# Substitutions in a minibinder against a SprT-like domain-containing protein

The target was a SprT-like domain-containing protein from Bacteroidota.

Target sequence: MMIEFENIRSVKFQDLICDVMEFGRKKLFPRHKHVYINIIAMRNKGVYGDCMYEDDRDFTIRFDTTLSQKEIVTTLLHELVHVKQYLYKEEMDYDLPYEKRPHEIEALVKEKQLTEAYYGQT

Starting binder sequence: MKYKEFRRKLKKELKKLVEEKEVTVLLQLIEDEEGIGVRIKTFLDGSDAGSVYLDKHYAKSMSADDVVDEIMDFLEEEVEKLKQQ

In silico complex, binder last:
Amino acid sequence: MMIEFENIRSVKFQDLICDVMEFGRKKLFPRHKHVYINIIAMRNKGVYGDCMYEDDRDFTIRFDTTLSQKEIVTTLLHELVHVKQYLYKEEMDYDLPYEKRPHEIEALVKEKQLTEAYYGQT
Amino acid sequence: MKYKEFRRKLKKELKKLVEEKEVTVLLQLIEDEEGIGVRIKTFLDGSDAGSVYLDKHYAKSMSADDVVDEIMDFLEEEVEKLKQQ
Repeated sequence: MMIEFENIRSVKFQDLICDVMEFGRKKLFPRHKHVYINIIAMRNKGVYGDCMYEDDRDFTIRFDTTLSQKEIVTTLLHELVHVKQYLYKEEMDYDLPYEKRPHEIEALVKEKQLTEAYYGQT
Repeated sequence: MKYKEFRRKLKKELKKLVEEKEVTVLLQLIEDEEGIGVRIKTFLDGSDAGSVYLDKHYAKSMSADDVVDEIMDFLEEEVEKLKQQ
């Protein structure tokens, strides 16, 4: 996995994000190492974050700059569930509407499990 | 050396390393008022393989190709050391 940062200047914060992202990758898609993610801190009105598929295995994850550290960790893990969903979707066609409900429900459930596991491992 | 050219060339070579060596690469850009530093971490199957840090002053007299080649030579050597453990 390759991660780049935009609008994130703190080395300690970048290190935290890298640790969270590798933790999430190992839990969600341990066999997919060829994933390229650009992480952007920016003001997002109405949402904590989002995940945009760019092409191939390239993704952009954005998170709101007003979030607490725990909220950022939870948001990153939530968006990684969407990365997993995209990676597996390339191998399987979904006949369902892209409607947020089923994939968003999975992301909400898994973000809670992953966040608890992340903070419980020390 | 131009940062945009350096970044593009470095990304291209790092993607090859990820694909050919099956490693995870974390590319961190450390931007400050003095310039841009690059910090790279490599992982092999969850084990940290090594880190490279370059600041703007190290690469000042070098072409983007030369700096990228030095980074990749170092990272490839570190990955090979880890695979032999």

All structures and binding effects described here were predicted by computation, and none was measured.

## The first helix, the first strand and their connecting loop

Glu22Ile/Asp45Met was predicted to bind more weakly than the starting design, which remained the parent sequence. Both substitutions replaced acidic loop residues of the binder with hydrophobic ones. Glu22 had only grazed target Lys33 and His34, and Asp45 had made no consistent contact. The variant could not be placed reliably on the target, so the cause was unclear, although exposing nonpolar side chains to water is generally unfavorable.

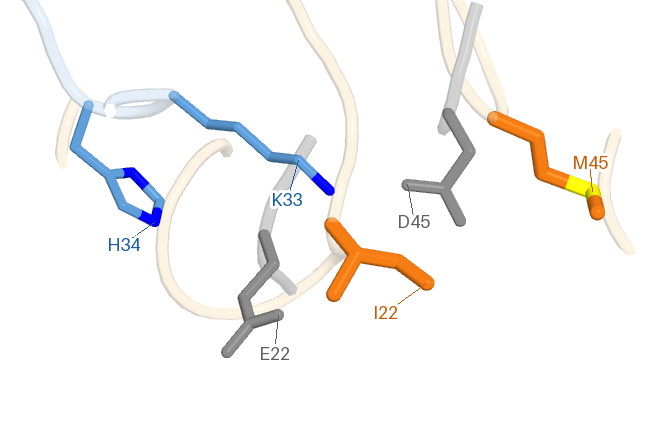
Asp45Met/Glu22Ile, with the old side chains in gray, the new ones in orange, and target Lys33 and His34 in blue. Each close-up shows one of several predicted models, with close polar atoms joined by dashes; the text goes by what most predictions agree on, which may be fewer bonds.

Lys15Gln/Leu26Trp/Leu27Asn was also predicted to bind more weakly and was set aside. In the parent sequence, Lys15 of the first helix lay against target Tyr36 and formed a salt bridge with Asp58. On the binder's first strand, Leu26 contacted target Ile3 and Cys18, while Leu27 touched target Met2 and Glu4 and paired its backbone with Ile3. No dependable complex emerged. The lost charge, the bulky tryptophan or asparagine's low preference for strands could each have contributed.

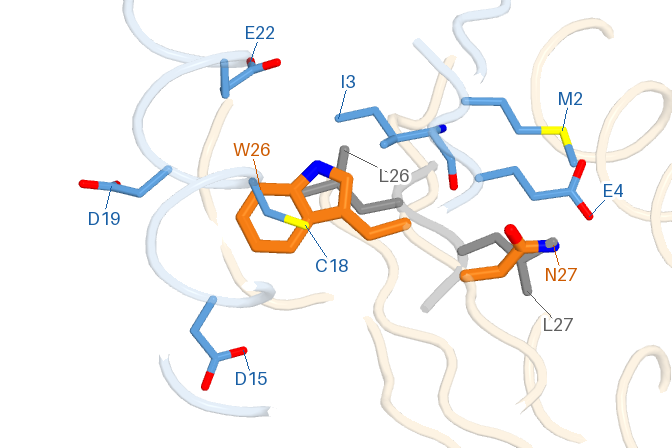
Leu26Trp/Leu27Asn, shown with target residues including Met2, Ile3, Glu4 and Cys18.

With Lys15Tyr/Leu27Val/Glu31Gly, predicted binding was about the same, and the parent sequence was kept. Binder Tyr15 only brushed target Tyr36, Arg57 and Asp58, Val27 retained just the backbone bond to target Ile3, and Gly31 gave up a marginal contact with target Arg9. Binder Lys11 lost its salt bridge to target Glu4, and Glu19 its hydrogen bond to target Tyr36. New packing of binder Lys11, Val18 and Arg39 against target Tyr36, Lys33 and Val11, respectively, may have compensated.

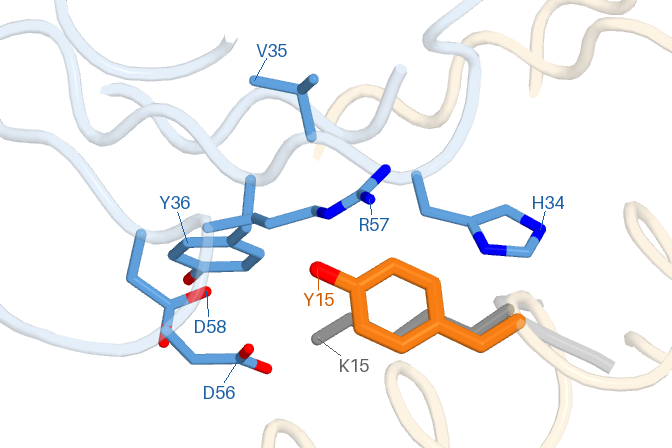
Lys15Tyr near target Tyr36, Arg57 and Asp58, with the old binder superimposed on the new pose.

Lys15Phe/Glu22Asp/Gln28Trp likewise left predicted binding essentially unchanged and was not adopted. It removed the binder charge that had paired with target Asp58, shortened the acidic loop residue, and put a large ring on the first strand where Gln28 had rested against target Gln14. Its position on the target was uncertain, so the result was poor evidence that either aromatic side chain fitted.

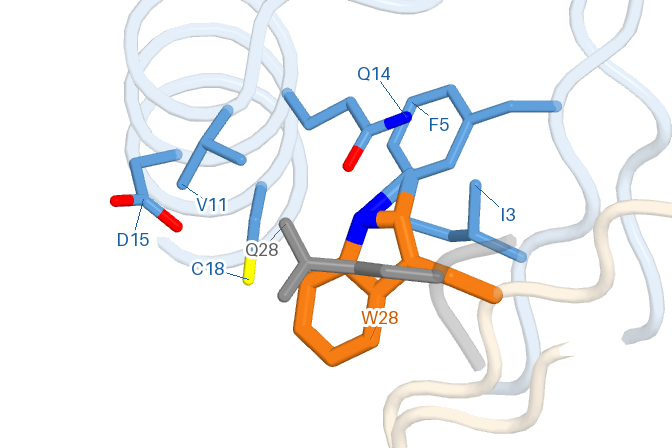
Gln28Trp, shown with target Phe5, Val11, Gln14 and their neighbors.

The Gln28Asp/Ser51Ala variant was predicted to bind much more tightly and became the parent sequence. Binder Asp28 stayed against target Gln14 and added a hydrogen bond to it, whereas loop residue 51 had no lasting target contact in either form. Binder Leu27 gained a backbone hydrogen bond with target Phe5, extending the pairing between the chains. Binder Thr24 also bonded to target Glu22, and binder Arg39 settled against target Val11. A short hydrogen-bond acceptor at position 28 may have let the strand seat better, although neither substitution was tested alone.

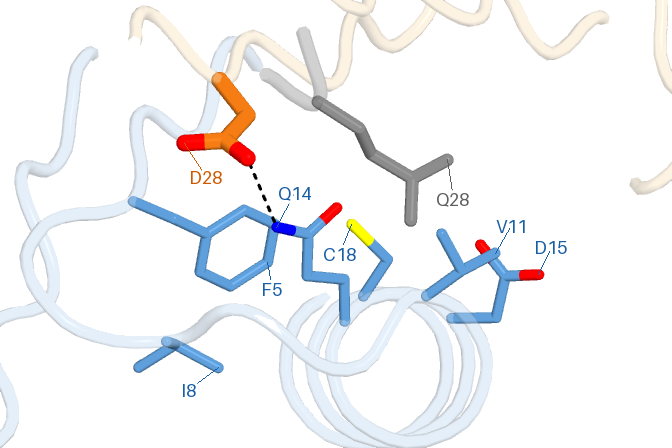
Gln28Asp, shown with target residues including Phe5, Ile8, Val11 and Gln14.

## Contacts with the target's N-terminal strand and nearby surfaces

Lys11His/Leu14Phe/Leu26Val was predicted to bind far more weakly than the new parent sequence and was discarded. Binder Lys11 and Leu14 had both covered target Met2 from the first helix, with Lys11 also forming a salt bridge to target Glu4. Binder Leu26 had nestled against target Phe5, Gln14 and Cys18. The model gave no reliable arrangement, but a mostly neutral histidine would replace lysine poorly, and valine might not reach as far as leucine.

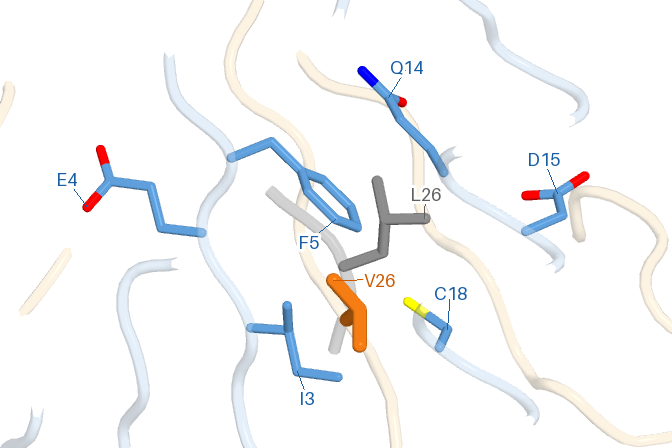
Leu26Val near target Phe5, Gln14 and Cys18, with the variant superimposed on the earlier design's pose.

For Arg7Asn/Glu19Gln/Leu26Asp, the prediction was much weaker binding, and the parent sequence stood. In the binder's first helix, Arg7 had paired with the charge of target Glu4, while Glu19 had touched target His34 and hydrogen-bonded to Tyr36. Both became neutral, and a carboxylate replaced the leucine facing target Phe5 and Cys18. Burying a charge there would probably be costly, though the new contacts could not be established.

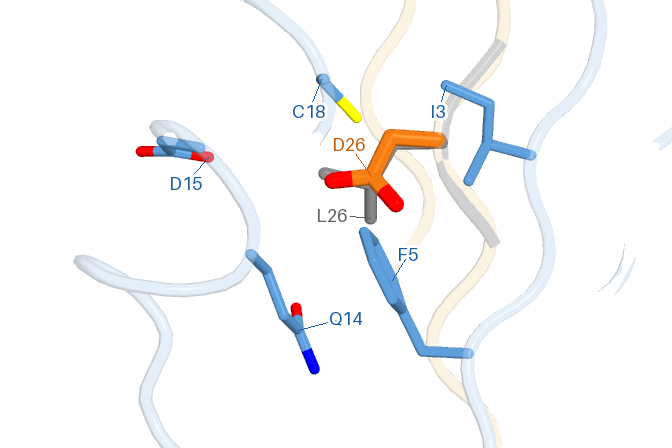
Leu26Asp near target Ile3, Phe5 and Cys18, with the variant overlaid on the earlier design's pose.

Glu22Gly/Ala51Ser/Gln84Glu was predicted to bind about as tightly as the parent sequence, which was retained. The binder's loop lost a salt bridge from Glu22 to target Lys33, while binder Val18 gained contact with target His34. Residues 51 and 84, the latter in the binder's second helix, did not engage the target before or after. The salt bridge thus appeared dispensable. Restoring Ser51 had no evident cost, hinting that Asp28 mattered more in the earlier gain, though the accompanying substitutions left this unproven.

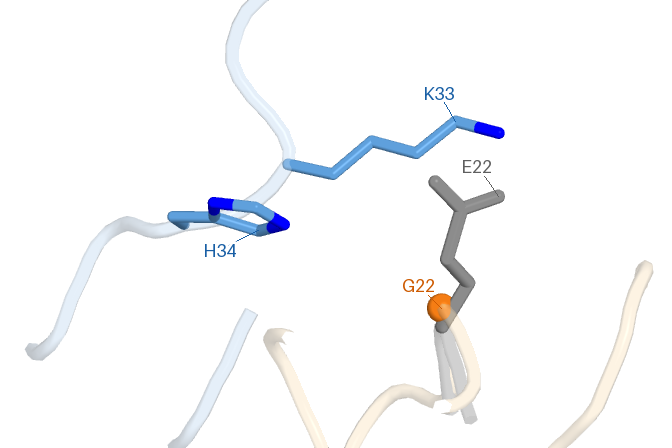
Glu22Gly, shown with target Lys33 and His34.

Val25Ser/Ile30Met was predicted to bind much more weakly and was dropped. On the binder's first strand, Ser25 preserved the backbone hydrogen bonds to target Met1 and Ile3 but lost valine's packing against Met2. Binder Met30 lay against target Arg9, as isoleucine had. Elsewhere, binder Val18 reached target Met2, and Leu26 parted from target Gln14. Backbone pairing may therefore need the support of β-branched hydrophobic residues, which favor strands and were removed at both positions.

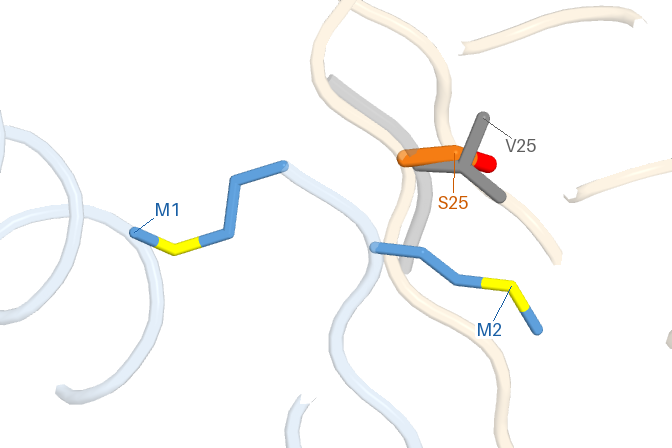
Val25Ser, shown with target Met1 and Met2.

## The binder's sheet and the target helix

Glu22Ala/Lys41Trp weakened predicted binding greatly and was not carried forward. It removed the salt bridges from binder Glu22 to target Lys33 and from binder Lys41, on the second strand, to Asp15 on the target helix. No trustworthy complex was obtained. Because the variant containing Gly22 had been tolerated, replacing the positive Lys41 with a bulky neutral ring seemed the likelier cause.

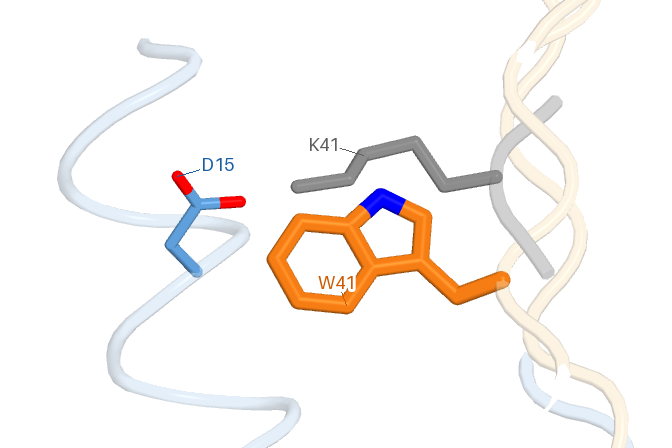
Lys41Trp, shown with target Asp15.

The Arg7Leu/Val25Ile/Arg39Gln variant was predicted to bind far more weakly, leaving the parent sequence in place. Arg39, on the binder's second strand, had contacted target Val11, hydrogen-bonded to Gln14 and formed a salt bridge with Asp15. Binder Arg7 had paired with target Glu4. The variant's placement was unresolved, but losing these positive charges opposite acidic residues was a plausible explanation. Crowding of target Met2 by the slightly larger Ile25 could not be excluded.

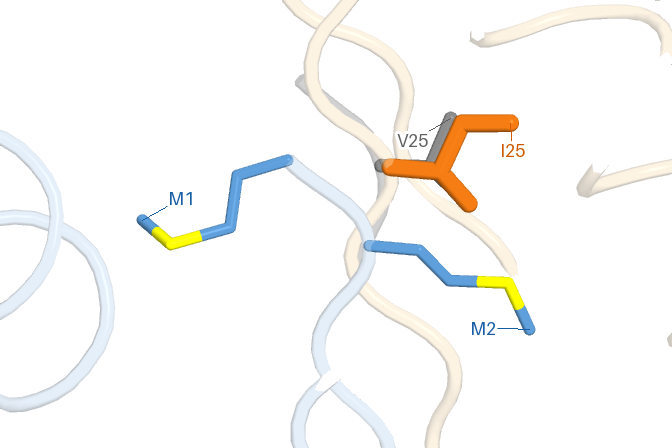
Val25Ile beside target Met1 and Met2.

Leu26Glu/Leu27Gln/Asp28Glu was also expected to bind much more weakly and was rejected. Polar side chains replaced binder Leu26, which had faced target Phe5, Gln14 and Cys18, and binder Leu27, which had covered target Met2 and Glu4. The acid bonded to target Gln14 was also lengthened. No convincing binding mode was found, perhaps because the strand lost hydrophobic surface while gaining negative charge near target Asp15.

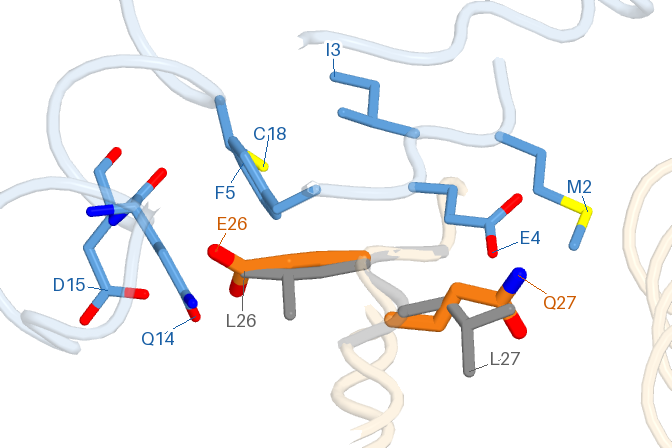
Leu26Glu/Leu27Gln, shown with target residues including Met2, Glu4, Phe5, Asp15 and Cys18.

With Arg7Ile/Asp28Tyr, the binder was predicted to bind far more weakly, and neither substitution was kept. Binder Ile7 made no persistent contact where arginine had bridged to target Glu4. Binder Tyr28 spread across target Phe5, Gln14 and Cys18 but lacked aspartate's hydrogen bond to Gln14. The broader aromatic packing apparently did not make up for the polar interactions lost at these positions.

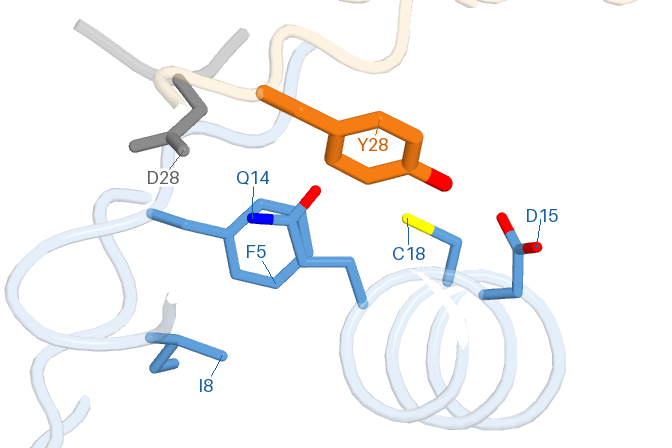
Asp28Tyr, shown with target Phe5, Gln14, Cys18 and their neighbors.

For Val23Gln/Asp28Gln/Arg39Thr, computed binding was again much weaker, so the parent sequence was unchanged. Val23, early in the binder's first strand, had only skimmed target Met1. Binder Asp28 and Arg39 had both hydrogen-bonded to target Gln14, and Arg39 had also paired with target Asp15. Although the complex could not be modelled with confidence, the result was consistent with the earlier preference for aspartate over glutamine and with a role for the long, charged arginine.

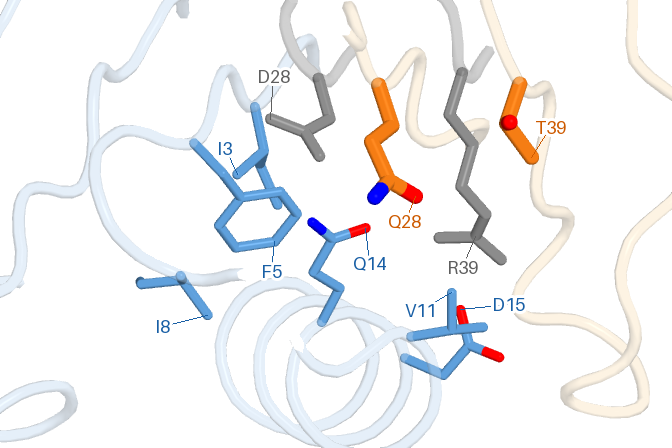
Asp28Gln/Arg39Thr near target Val11, Gln14 and Asp15, with the variant superimposed on the earlier design's pose.

Arg7His/Glu22Arg/Leu26Arg was predicted to bind much more weakly and was set aside. Histidine was unlikely to sustain the salt bridge to target Glu4, and binder Arg22 reversed the charge facing target Lys33. Binder Arg26 introduced a charge where leucine had met target Phe5 and Cys18. The new geometry was uncertain. Variants with either charge at position 26 had now fared poorly, suggesting a nonpolar site, although each carried other substitutions.

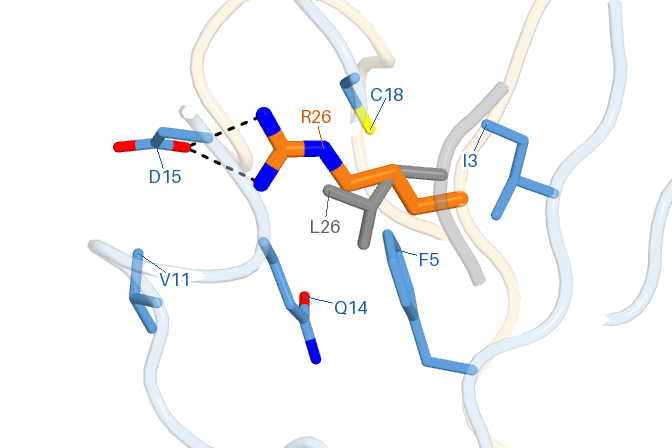
Leu26Arg, shown with target residues including Ile3, Phe5, Asp15 and Cys18.

## The helical face and the supporting scaffold

Leu14Tyr/Ile30Trp greatly reduced predicted affinity and was not adopted. Binder Tyr14 still touched target Met2 from the first helix, and Trp30 still lay against target Arg9. However, binder Val18 lost contact with target Met1, binder Thr24 lost its hydrogen bond to target Glu22, and binder Leu26 exchanged target Gln14 for Ile3. The larger rings found no new partners and may instead have disturbed the surrounding fit.

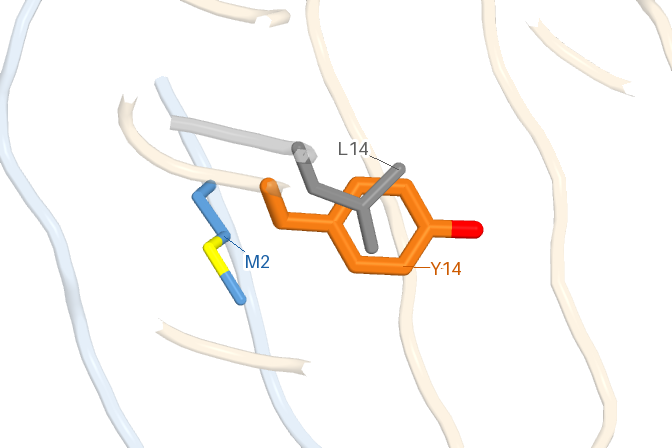
Leu14Tyr, shown with target Met2.

Ala59Pro/Met62Arg/Asp73Asn was predicted to bind much more tightly and became the parent sequence. These residues lay in the binder's third strand, a loop and the second helix, respectively, and none contacted the target consistently before or after. Binder Arg7, Lys15 and Leu26 gained packing against target Glu4, Met2 and Ile3, in that order. Meanwhile, binder Thr24, Leu26 and Leu27 lost their respective contacts with target Glu22, Gln14 and Met2. These exchanges did not clearly explain the gain. An indirect effect on the fold was possible, as was attraction between a more positive binder and the target's acidic residues.

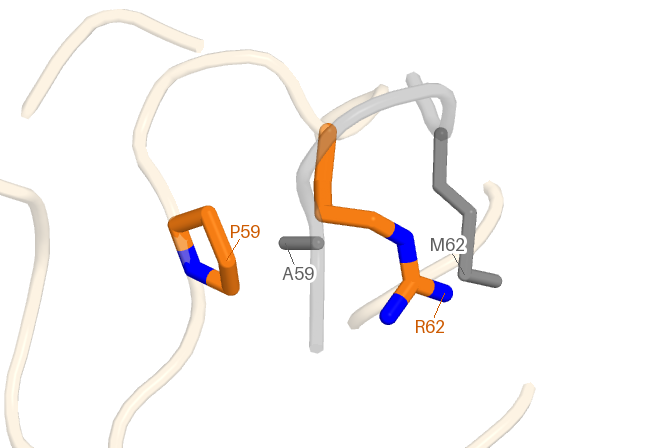
Ala59Pro/Met62Arg, with the old binder superimposed on the new pose and no target residue near enough to be drawn.

Val18Trp/Lys41Pro was predicted to bind far more weakly than that parent sequence and was discarded. Binder Val18 had sat against target Met1 and Tyr36, whereas Trp18 met target Met2, His34 and Val35. Binder Lys11 left target Met2 and Glu4 for Tyr36 and Asp58, and Leu27 regained target Met2, suggesting that the helix had shifted. Binder Pro41 lost the salt bridge to target Asp15 and, lacking a backbone amide hydrogen, may also have disrupted the second strand.

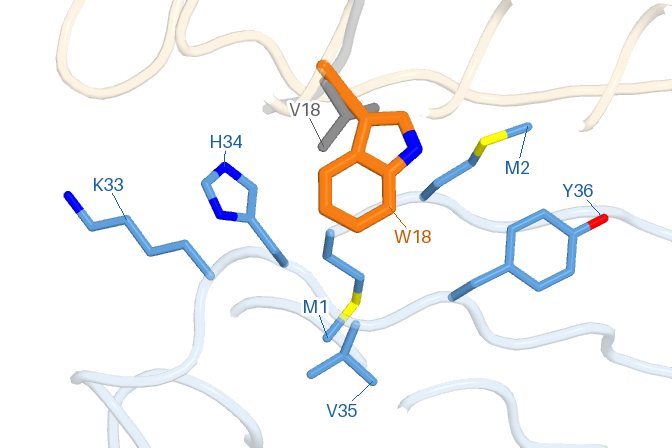
Val18Trp, shown with target Met1, Met2 and Lys33 through Tyr36.

## The interface as a whole

The best design carried Gln28Asp/Ser51Ala/Ala59Pro/Met62Arg/Asp73Asn. It was predicted to bind much more tightly than the starting design, and its interface was modelled with confidence.

Final binder sequence: MKYKEFRRKLKKELKKLVEEKEVTVLLDLIEDEEGIGVRIKTFLDGSDAGAVYLDKHYPKSRSADDVVDEIMNFLEEEVEKLKQQ

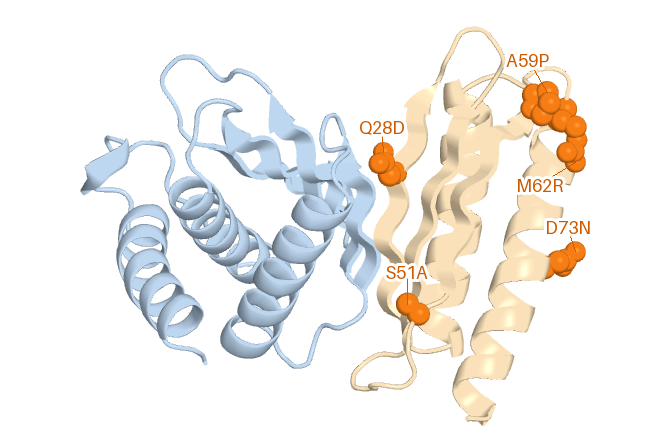
The final complex, with the target in pale blue, the binder in pale orange and side chains that differ from the start as orange spheres.

The predictions favored a binder strand that paired its backbone with target Met1, Ile3 and Phe5 and carried moderately sized aliphatic side chains. Binder Val25 covered target Met2, Leu26 met target Ile3, Phe5 and Cys18, Leu27 lay against target Glu4, and Ile30 against target Arg9. At binder position 28 they favored a short acid, which in the final model hydrogen-bonded to target Gln14 and formed a salt bridge with Arg9.

Around this strand, the preferred designs kept positive side chains: Arg7 and Lys11 opposite target Glu4, Lys41 opposite target Asp15, and Arg39, which ultimately bonded to the backbone of target Arg9 despite their like charges. Binder Leu14 and Val18 supplied compact nonpolar packing, while positions 15 and 22 appeared more tolerant. Residues outside the interface also influenced predicted binding substantially.

The predictions disfavored variants that removed those basic residues, made positions 25 or 26 polar, put large rings at 14, 18 or 30, or introduced proline at 41. Because every variant combined substitutions, these preferences for individual positions remained inferences.